Biochemist: The target is a LexA repressor DNA-binding domain-containing protein from Alphaproteobacteria, with this sequence: MTRIGVTERQAAVLTVIEDEVASGRPSPNTVELSRATGYSTGEIARILDALEYMGFITRIPNRRRNIRLCSPSVRMAPDDHLIAELTRRGYLVRKGLDQ

The starting minibinder is: SEEEEEEILEDIELVLKRNFSEAEQKAARKILRRIREEFSGEEKIGLLESAAEFFEDEMPETDEPFSDEEIDEYYRRLVAAYRRKNQ

In silico complex, binder last:
């Protein structure tokens, strides 16, 4: 496993997502992830929360098949570059407190 | 068990909140309530476990409210599918 900071289970789920997206298929839903990995749908939900928190994915709220991969270049970009671009696009950008 | 039932419902709710529209969530919760009211024991647990798959696979995607007749139909289909699988 080459992804630093993720558990073995988190890596397994992320790999399934990457494979589906790379194949041009829609992102997998929770049941499909459960079948592919053997983890319960609740465990999948918690793993997806962790992957999103760590910046490996984003999700569109309240939609099925809602997972997008966060590219390595976005994850590695300096904060000031990301803030500047979002501000240019018209967003109000505010850094949250660590919690 | 009651602990098992609660755990399954918590798992379903996590998925509903994240991945389903408000209309879909409302319909799903009505179906889950009916399972809890009309069934007991292992059959209730099995139906609750099957419901997550049913909501993903069989319920149409929509932002529009489901009618009571539609919810009744999906409920009957969920129960029938479960019983066929467990003959």
């Amino acid at each position: 496993m080459t992804r630093i900071g993720v558990t073995e289970r988190q890596a397994a789920v992320l790999t399934v997502i990457e494979d589906e997206v790379a194949s041009g298929r829609p992102s997998p839903n929770t049941v499909e992830l459960s079948r592919a990995t053997g983890y319960s749908t609740g465990e999948i939900a918690r793993i997806l929360d962790a992957l999103e928190y760590m910046g490996f994915i984003t999700r569109i709220p309240n939609r099925r098949r809602n997972i997008r991969l966060c590219s390595p270049s976005v994850r590695m970009a300096p904060d000031d570059h990301l803030i500047a671009e979002l501000t240019r696009r018209g967003y109000l950008v505010r850094k949250g407190l660590d919690q | 068990s009651e602990e098992e039932e609660e755990e399954i419902l918590e798992d379903i709710e996590l998925v509903l909140k994240r991945n389903f529209s408000e209309a879909e969530q409302k319909a799903a919760r009505k179906i889950l309530r009916r399972i809890r009211e009309e069934f007991s024991g292992e059959e209730k647990i099995g139906l609750l476990e099957s419901a997550a798959e049913f909501f993903e696979d069989e319920m149409p995607e929509t932002d529009e409210p489901f009618s009571d007749e539609e919810i009744d139909e999906y409920y009957r289909r969920l129960v029938a599918a479960y019983r066929r699988k467990n003959q």

Structural biologist: All the structures and outcomes here are computed, and none comes from an experiment.

Biochemist: The first round changes the binder with D11->Y and F20->M. What happens?

Structural biologist: It scores far below the starting design, our first parent. In helix 1, D11 rests against the target's G42 and forms a salt bridge with its R46, while F20, in the following loop, lies against target R64. Tyrosine gives up the charge and methionine the aromatic ring, but the mutant has no reliable docked model to show which matters.

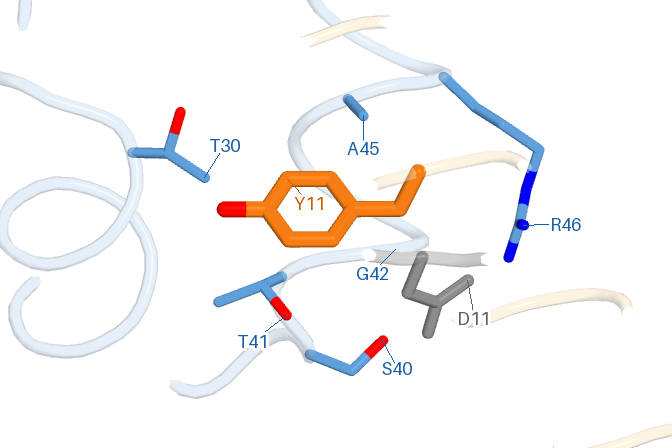
D11->Y near target G42 and R46, with the old side chain gray, the new one orange and target residues blue. Only one of the repeated predictions is pictured each time, with dashes for its possible hydrogen bonds; the text follows the consensus of the predictions, so the two can differ.

Biochemist: What about L14->A with N19->T, both in helix 1?

Structural biologist: That pair is expected to hurt. L14 only grazes the target's A45 and R46, but N19 hydrogen-bonds to target T30 and N66, and its backbone bonds to that of R64. Threonine may be too short to bridge the same partners, though the mutant's placement is too uncertain to confirm it.

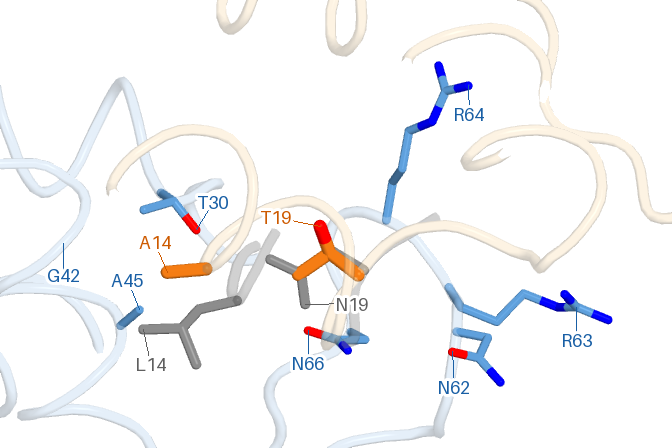
N19->T and L14->A, with target T30, A45, R64 and N66.

Biochemist: And E61->W on its own?

Structural biologist: It falls far below the parent. E61 sits in the binder loop after helix 3, against the target's R64. A bulky, neutral ring may suit this arginine-rich stretch less than an acid does, but no trustworthy complex emerges.

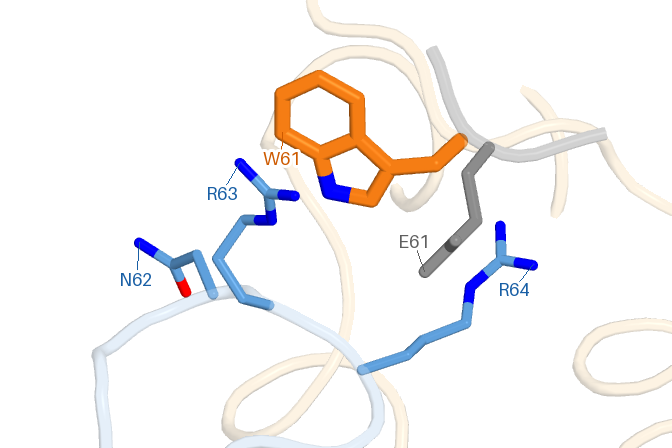
E61->W beside target N62, R63 and R64.

Biochemist: How does E56->M fare?

Structural biologist: It is expected to hurt. E56, in helix 3, leans on target N29 and bonds through its backbone to target R64. Methionine has similar length without the carboxylate, so the polar tip probably matters, although the new contacts cannot be modelled with confidence.

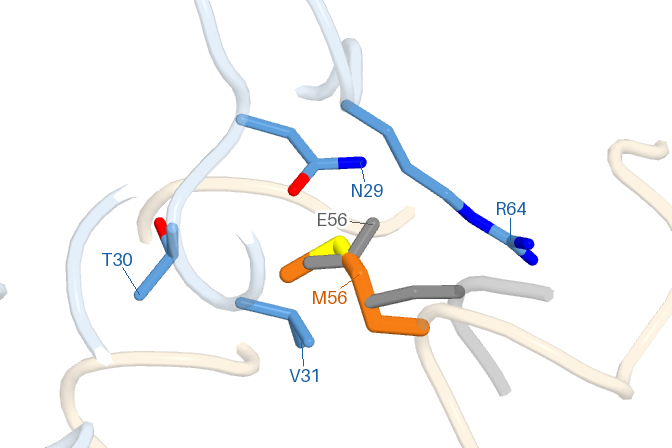
E56->M among target N29, T30, V31 and R64.

Biochemist: Next come S21->P and E53->D.

Structural biologist: Together they score far below the parent. The backbone of binder loop residue S21 bonds to that of target N62, and E53 in helix 3 lies against target V31 while pairing with R35. Proline restricts the backbone and aspartate shortens the acid's reach. Either could be responsible, and the docking is too uncertain to tell.

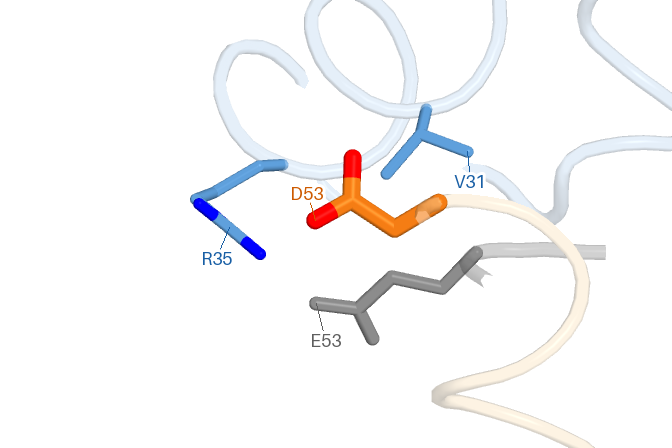
E53->D near target V31 and R35.

Biochemist: What do K17->E and S21->T do?

Structural biologist: They score above the parent and are carried forward. In helix 1, K17 only brushes target N62, whereas E17 makes a backbone hydrogen bond to it. T21 gives up serine's backbone bond and just skims target N62 and R63, but binder N19 gains a backbone bond to R63. The binder seems to settle differently against this loop, and neither mutation can be credited alone.

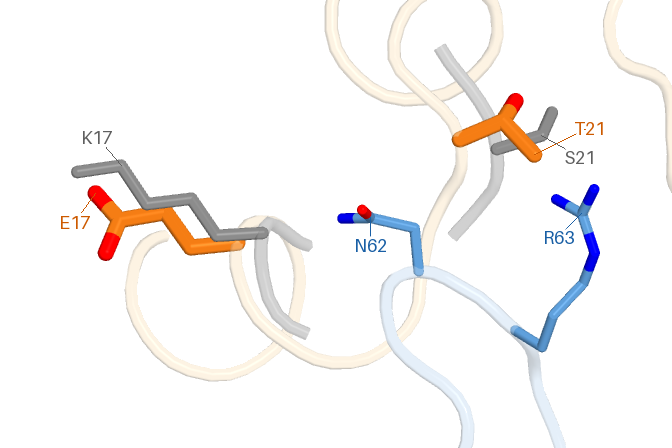
S21->T and K17->E, with target N62 and R63.

Biochemist: On that new parent, what about V15->L and R18->T?

Structural biologist: The combination is expected to hurt. Both are in helix 1, where V15 nestles against target T30. R18 forms a salt bridge with target D49, despite the like charge of nearby R59, and bonds backbone to backbone with N62. Threonine cannot supply that salt bridge and leucine may crowd the site, but there is no dependable model to check.

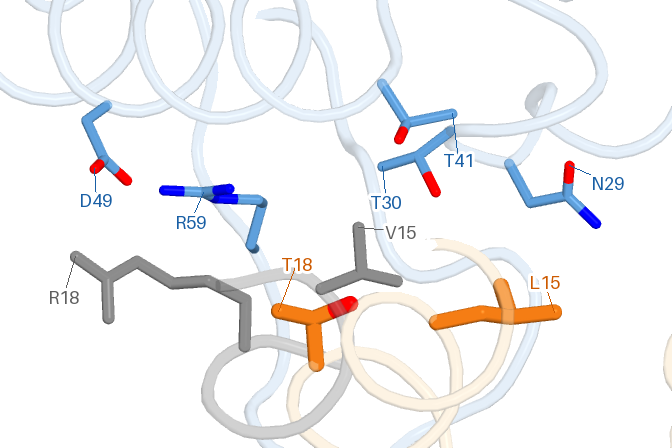
R18->T and V15->L, with target T30, T41, D49 and R59.

Biochemist: And E17->R with P60->I?

Structural biologist: This design scores below the parent. R17 keeps the backbone bond to target N62, while isoleucine loses the one that binder loop residue P60 makes to target R64 and hardly meets that residue. Proline may hold the loop in shape, and extra positive charge may be unwelcome near the target's arginines.

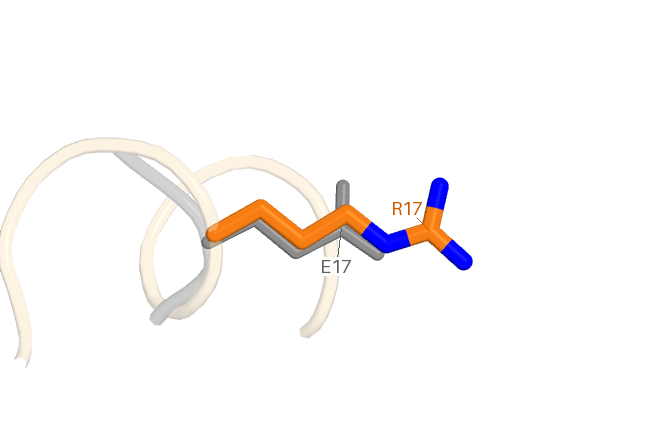
E17->R, with no target residue near enough to be drawn.

Biochemist: What does E56->V give?

Structural biologist: It is expected to hurt. Valine preserves glutamate's contacts with target N29 and V31 and the backbone bond to R64. Elsewhere, binder D11 gains a salt bridge with target R46 and N19 leans on R64, but V15 loses its contact with target T30 and N19 its hydrogen bond there. Taken with methionine, this suggests that a nonpolar residue at 56 suits the area around T30 poorly.

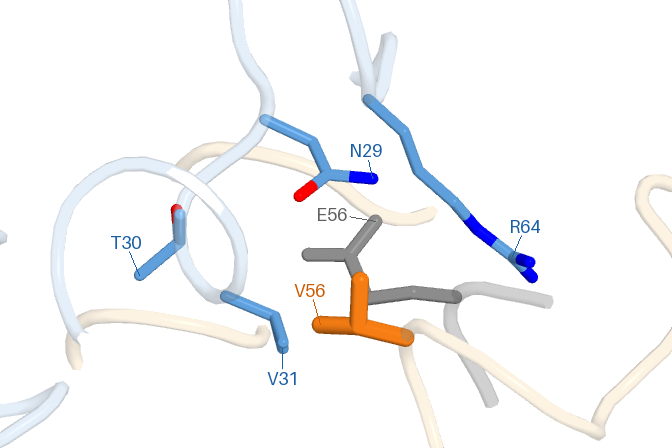
E56->V among target N29, T30, V31 and R64.

Biochemist: How about R18->M together with N19->I?

Structural biologist: They land far below the parent, with no credible docked arrangement. These nonpolar side chains can make neither R18's salt bridge to target D49 nor N19's hydrogen bonds to target T30 and N66. Losing neighbouring polar anchors at once is a plausible cause.

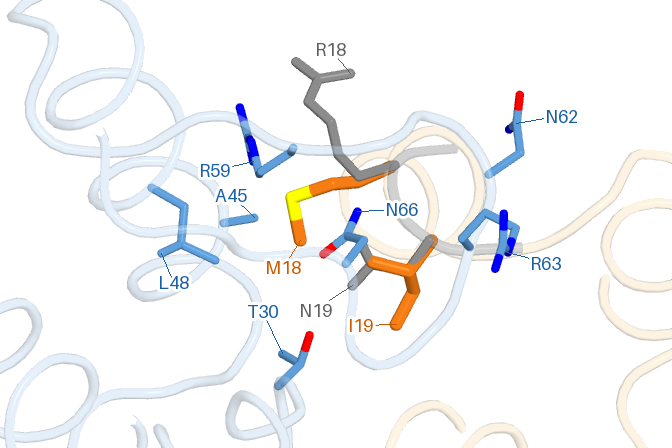
R18->M and N19->I, with target T30, R59, N62 and N66.

Biochemist: Then D57->N and Y74->D?

Structural biologist: They are expected to help greatly, and this design becomes the parent. In helix 3, D57 scarcely reaches target N29, whereas N57 hydrogen-bonds to it, perhaps because an amide can donate as well as accept. Binder E56 also gains a hydrogen bond to target T30, while L14 loses contact with target A45. Position 74, in helix 4, has no lasting target contact before or after, but an indirect contribution cannot be excluded.

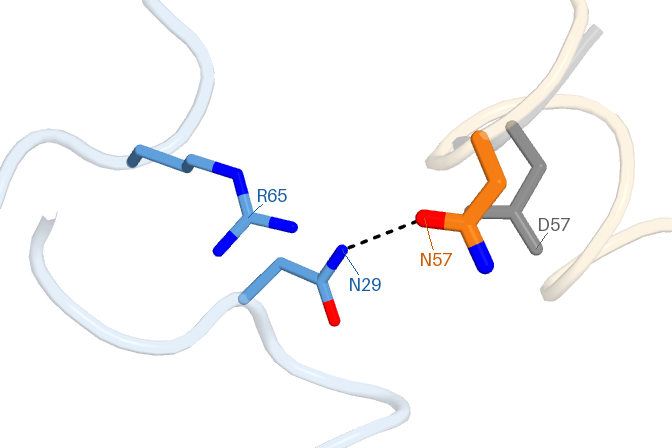
D57->N near target N29 and R65.

Biochemist: What is the effect of E24->I?

Structural biologist: It scores far below the new parent. E24, in helix 2, forms a salt bridge with target R64, which isoleucine only grazes. Binder E61 switches from resting against R64 to forming a salt bridge with it, apparently without making up the loss. That arginine seems to want an acid at 24 specifically.

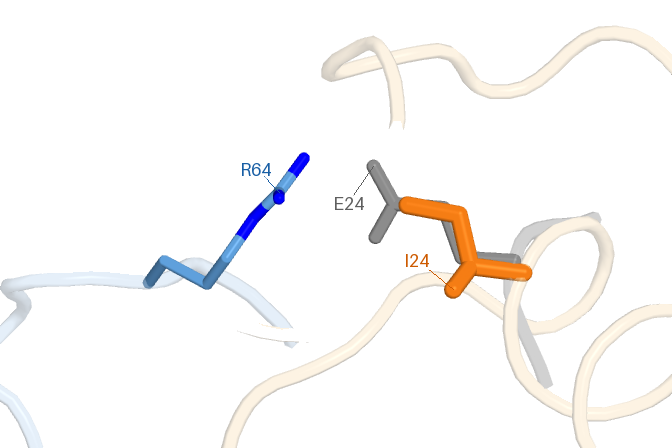
E24->I beside target R64.

Biochemist: And R18->A with E53->K?

Structural biologist: These are expected to hurt badly. A18 retains the backbone bond to target N62 but loses the salt bridge to D49. K53 still lies against target V31, yet now puts a positive charge beside R35, where glutamate had paired with it. Binder L14 also slips off target G42. Both charge changes look unfavorable, though their shares cannot be separated.

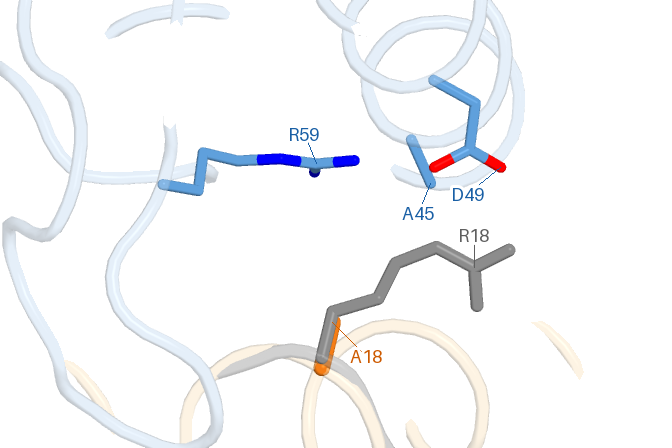
R18->A near target A45, D49 and R59.

Biochemist: Where do N19->Q and E56->I end up?

Structural biologist: Far below the parent. By now binder E56 hydrogen-bonds to target T30, including its backbone, and N19 bonds to T30 and N66. Isoleucine has no polar tip, and glutamine carries the amide one carbon farther out. Both could disturb this network, but the predictions cannot place the mutant reliably.

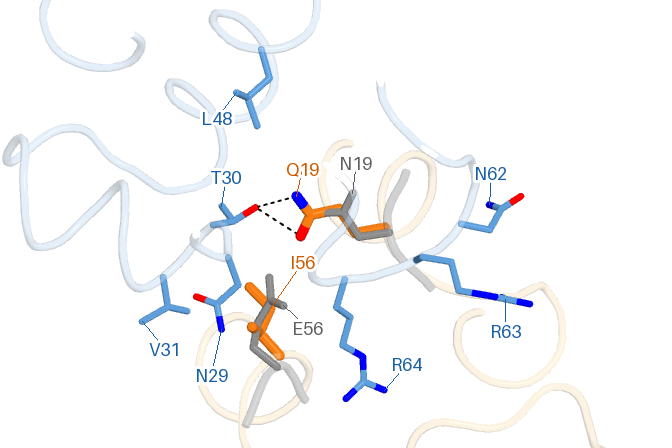
N19->Q and E56->I, with target N29, T30, V31 and R64.

Biochemist: What about N19->Y and E24->D?

Structural biologist: They are expected to hurt a great deal. Y19 keeps the backbone bonds to target R63 and R64, lies against T30, R59 and N66, and hydrogen-bonds to R59, but asparagine's bonds to T30 and N66 disappear. D24 still pairs with target R64. Binder D11, R18 and E61 even gain contacts with target S40, D49 and R63, respectively. Added contact evidently need not compensate, perhaps because the lost bonds matter more, though the shorter acid may contribute.

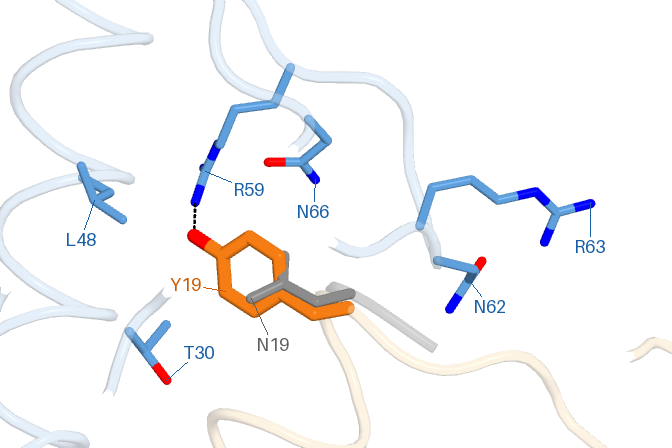
N19->Y with target T30, R59, N62 and N66.

Biochemist: And V15->D with N19->T?

Structural biologist: The pair scores below the parent. V15 rests against target T30 and T41; aspartate stays against T30 and hydrogen-bonds to it, but leaves T41. T19 keeps the backbone bonds to target R63 and R64 while losing those from the side chain to T30 and N66. That again points to asparagine's amide, although placing a charge at 15 may also carry a cost.

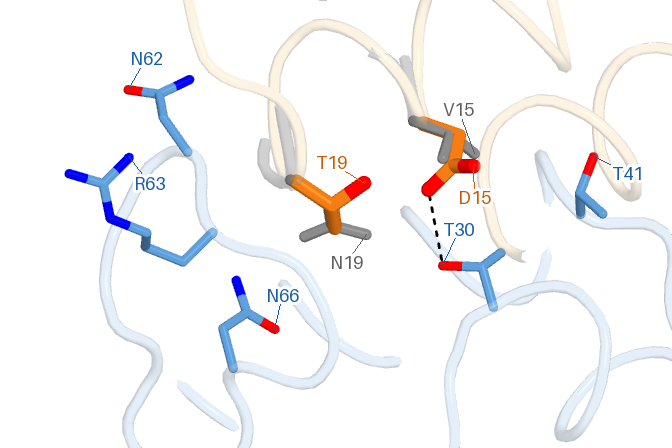
N19->T and V15->D, with target T30, T41 and N66.

Biochemist: What does A52->L do?

Structural biologist: It is expected to help, and it is kept. In helix 3, alanine only just reaches target V31, whereas leucine fits against both V31 and T41, probably filling space beside their methyl groups. Binder E56 settles against target T30 and gains a hydrogen bond to the backbone of V31, while L14 shifts from target G42 to A45.

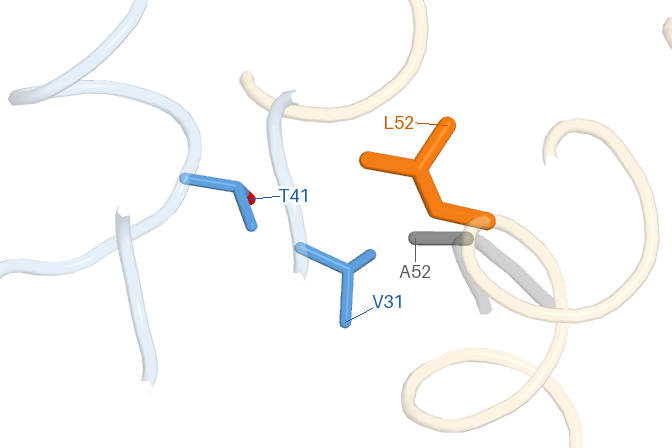
A52->L beside target V31 and T41.

Biochemist: Which design is best overall?

Structural biologist: That last one, carrying K17->E, S21->T, A52->L, D57->N and Y74->D. It scores far above the start and has a confidently predicted interface. Its sequence is: SEEEEEEILEDIELVLERNFTEAEQKAARKILRRIREEFSGEEKIGLLESALEFFENEMPETDEPFSDEEIDEDYRRLVAAYRRKNQ

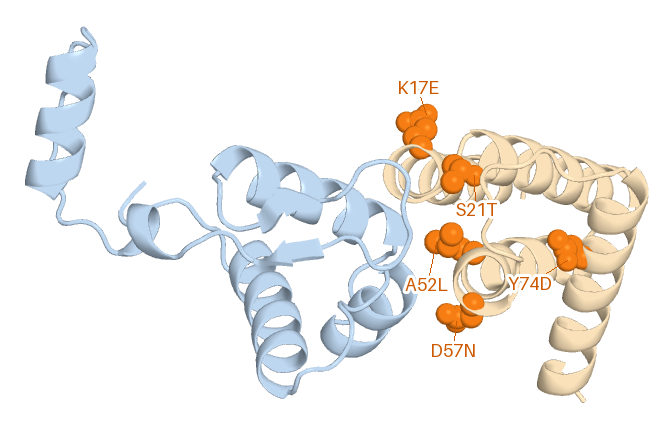
The final complex, with the target pale blue, the binder pale orange and side chains that differ from the start as orange spheres.

Biochemist: So what does this target want from a binder?

Structural biologist: The predictions favor a polar network around the target's N29, T30 and N66, supplied by asparagine at binder position 19, glutamate at 56 and asparagine at 57. Beside it they favor nonpolar contact: leucine at 52 against target V31 and T41, and valine at 15 against T30.

They also favor complementary charges, with binder E24 facing target R64, E53 facing R35 and R18 facing D49. The target loop from N62 to R64 is held by backbone bonds from binder residues 17 to 20, F55, M59 and P60, with the acids E61 and D63 alongside.

The single mutations argue against nonpolar residues at 24 or 56 and tryptophan at 61. The paired ones argue, less decisively, against replacing N19 or R18, putting a positive charge at 53, or trading polar anchors for more surface contact.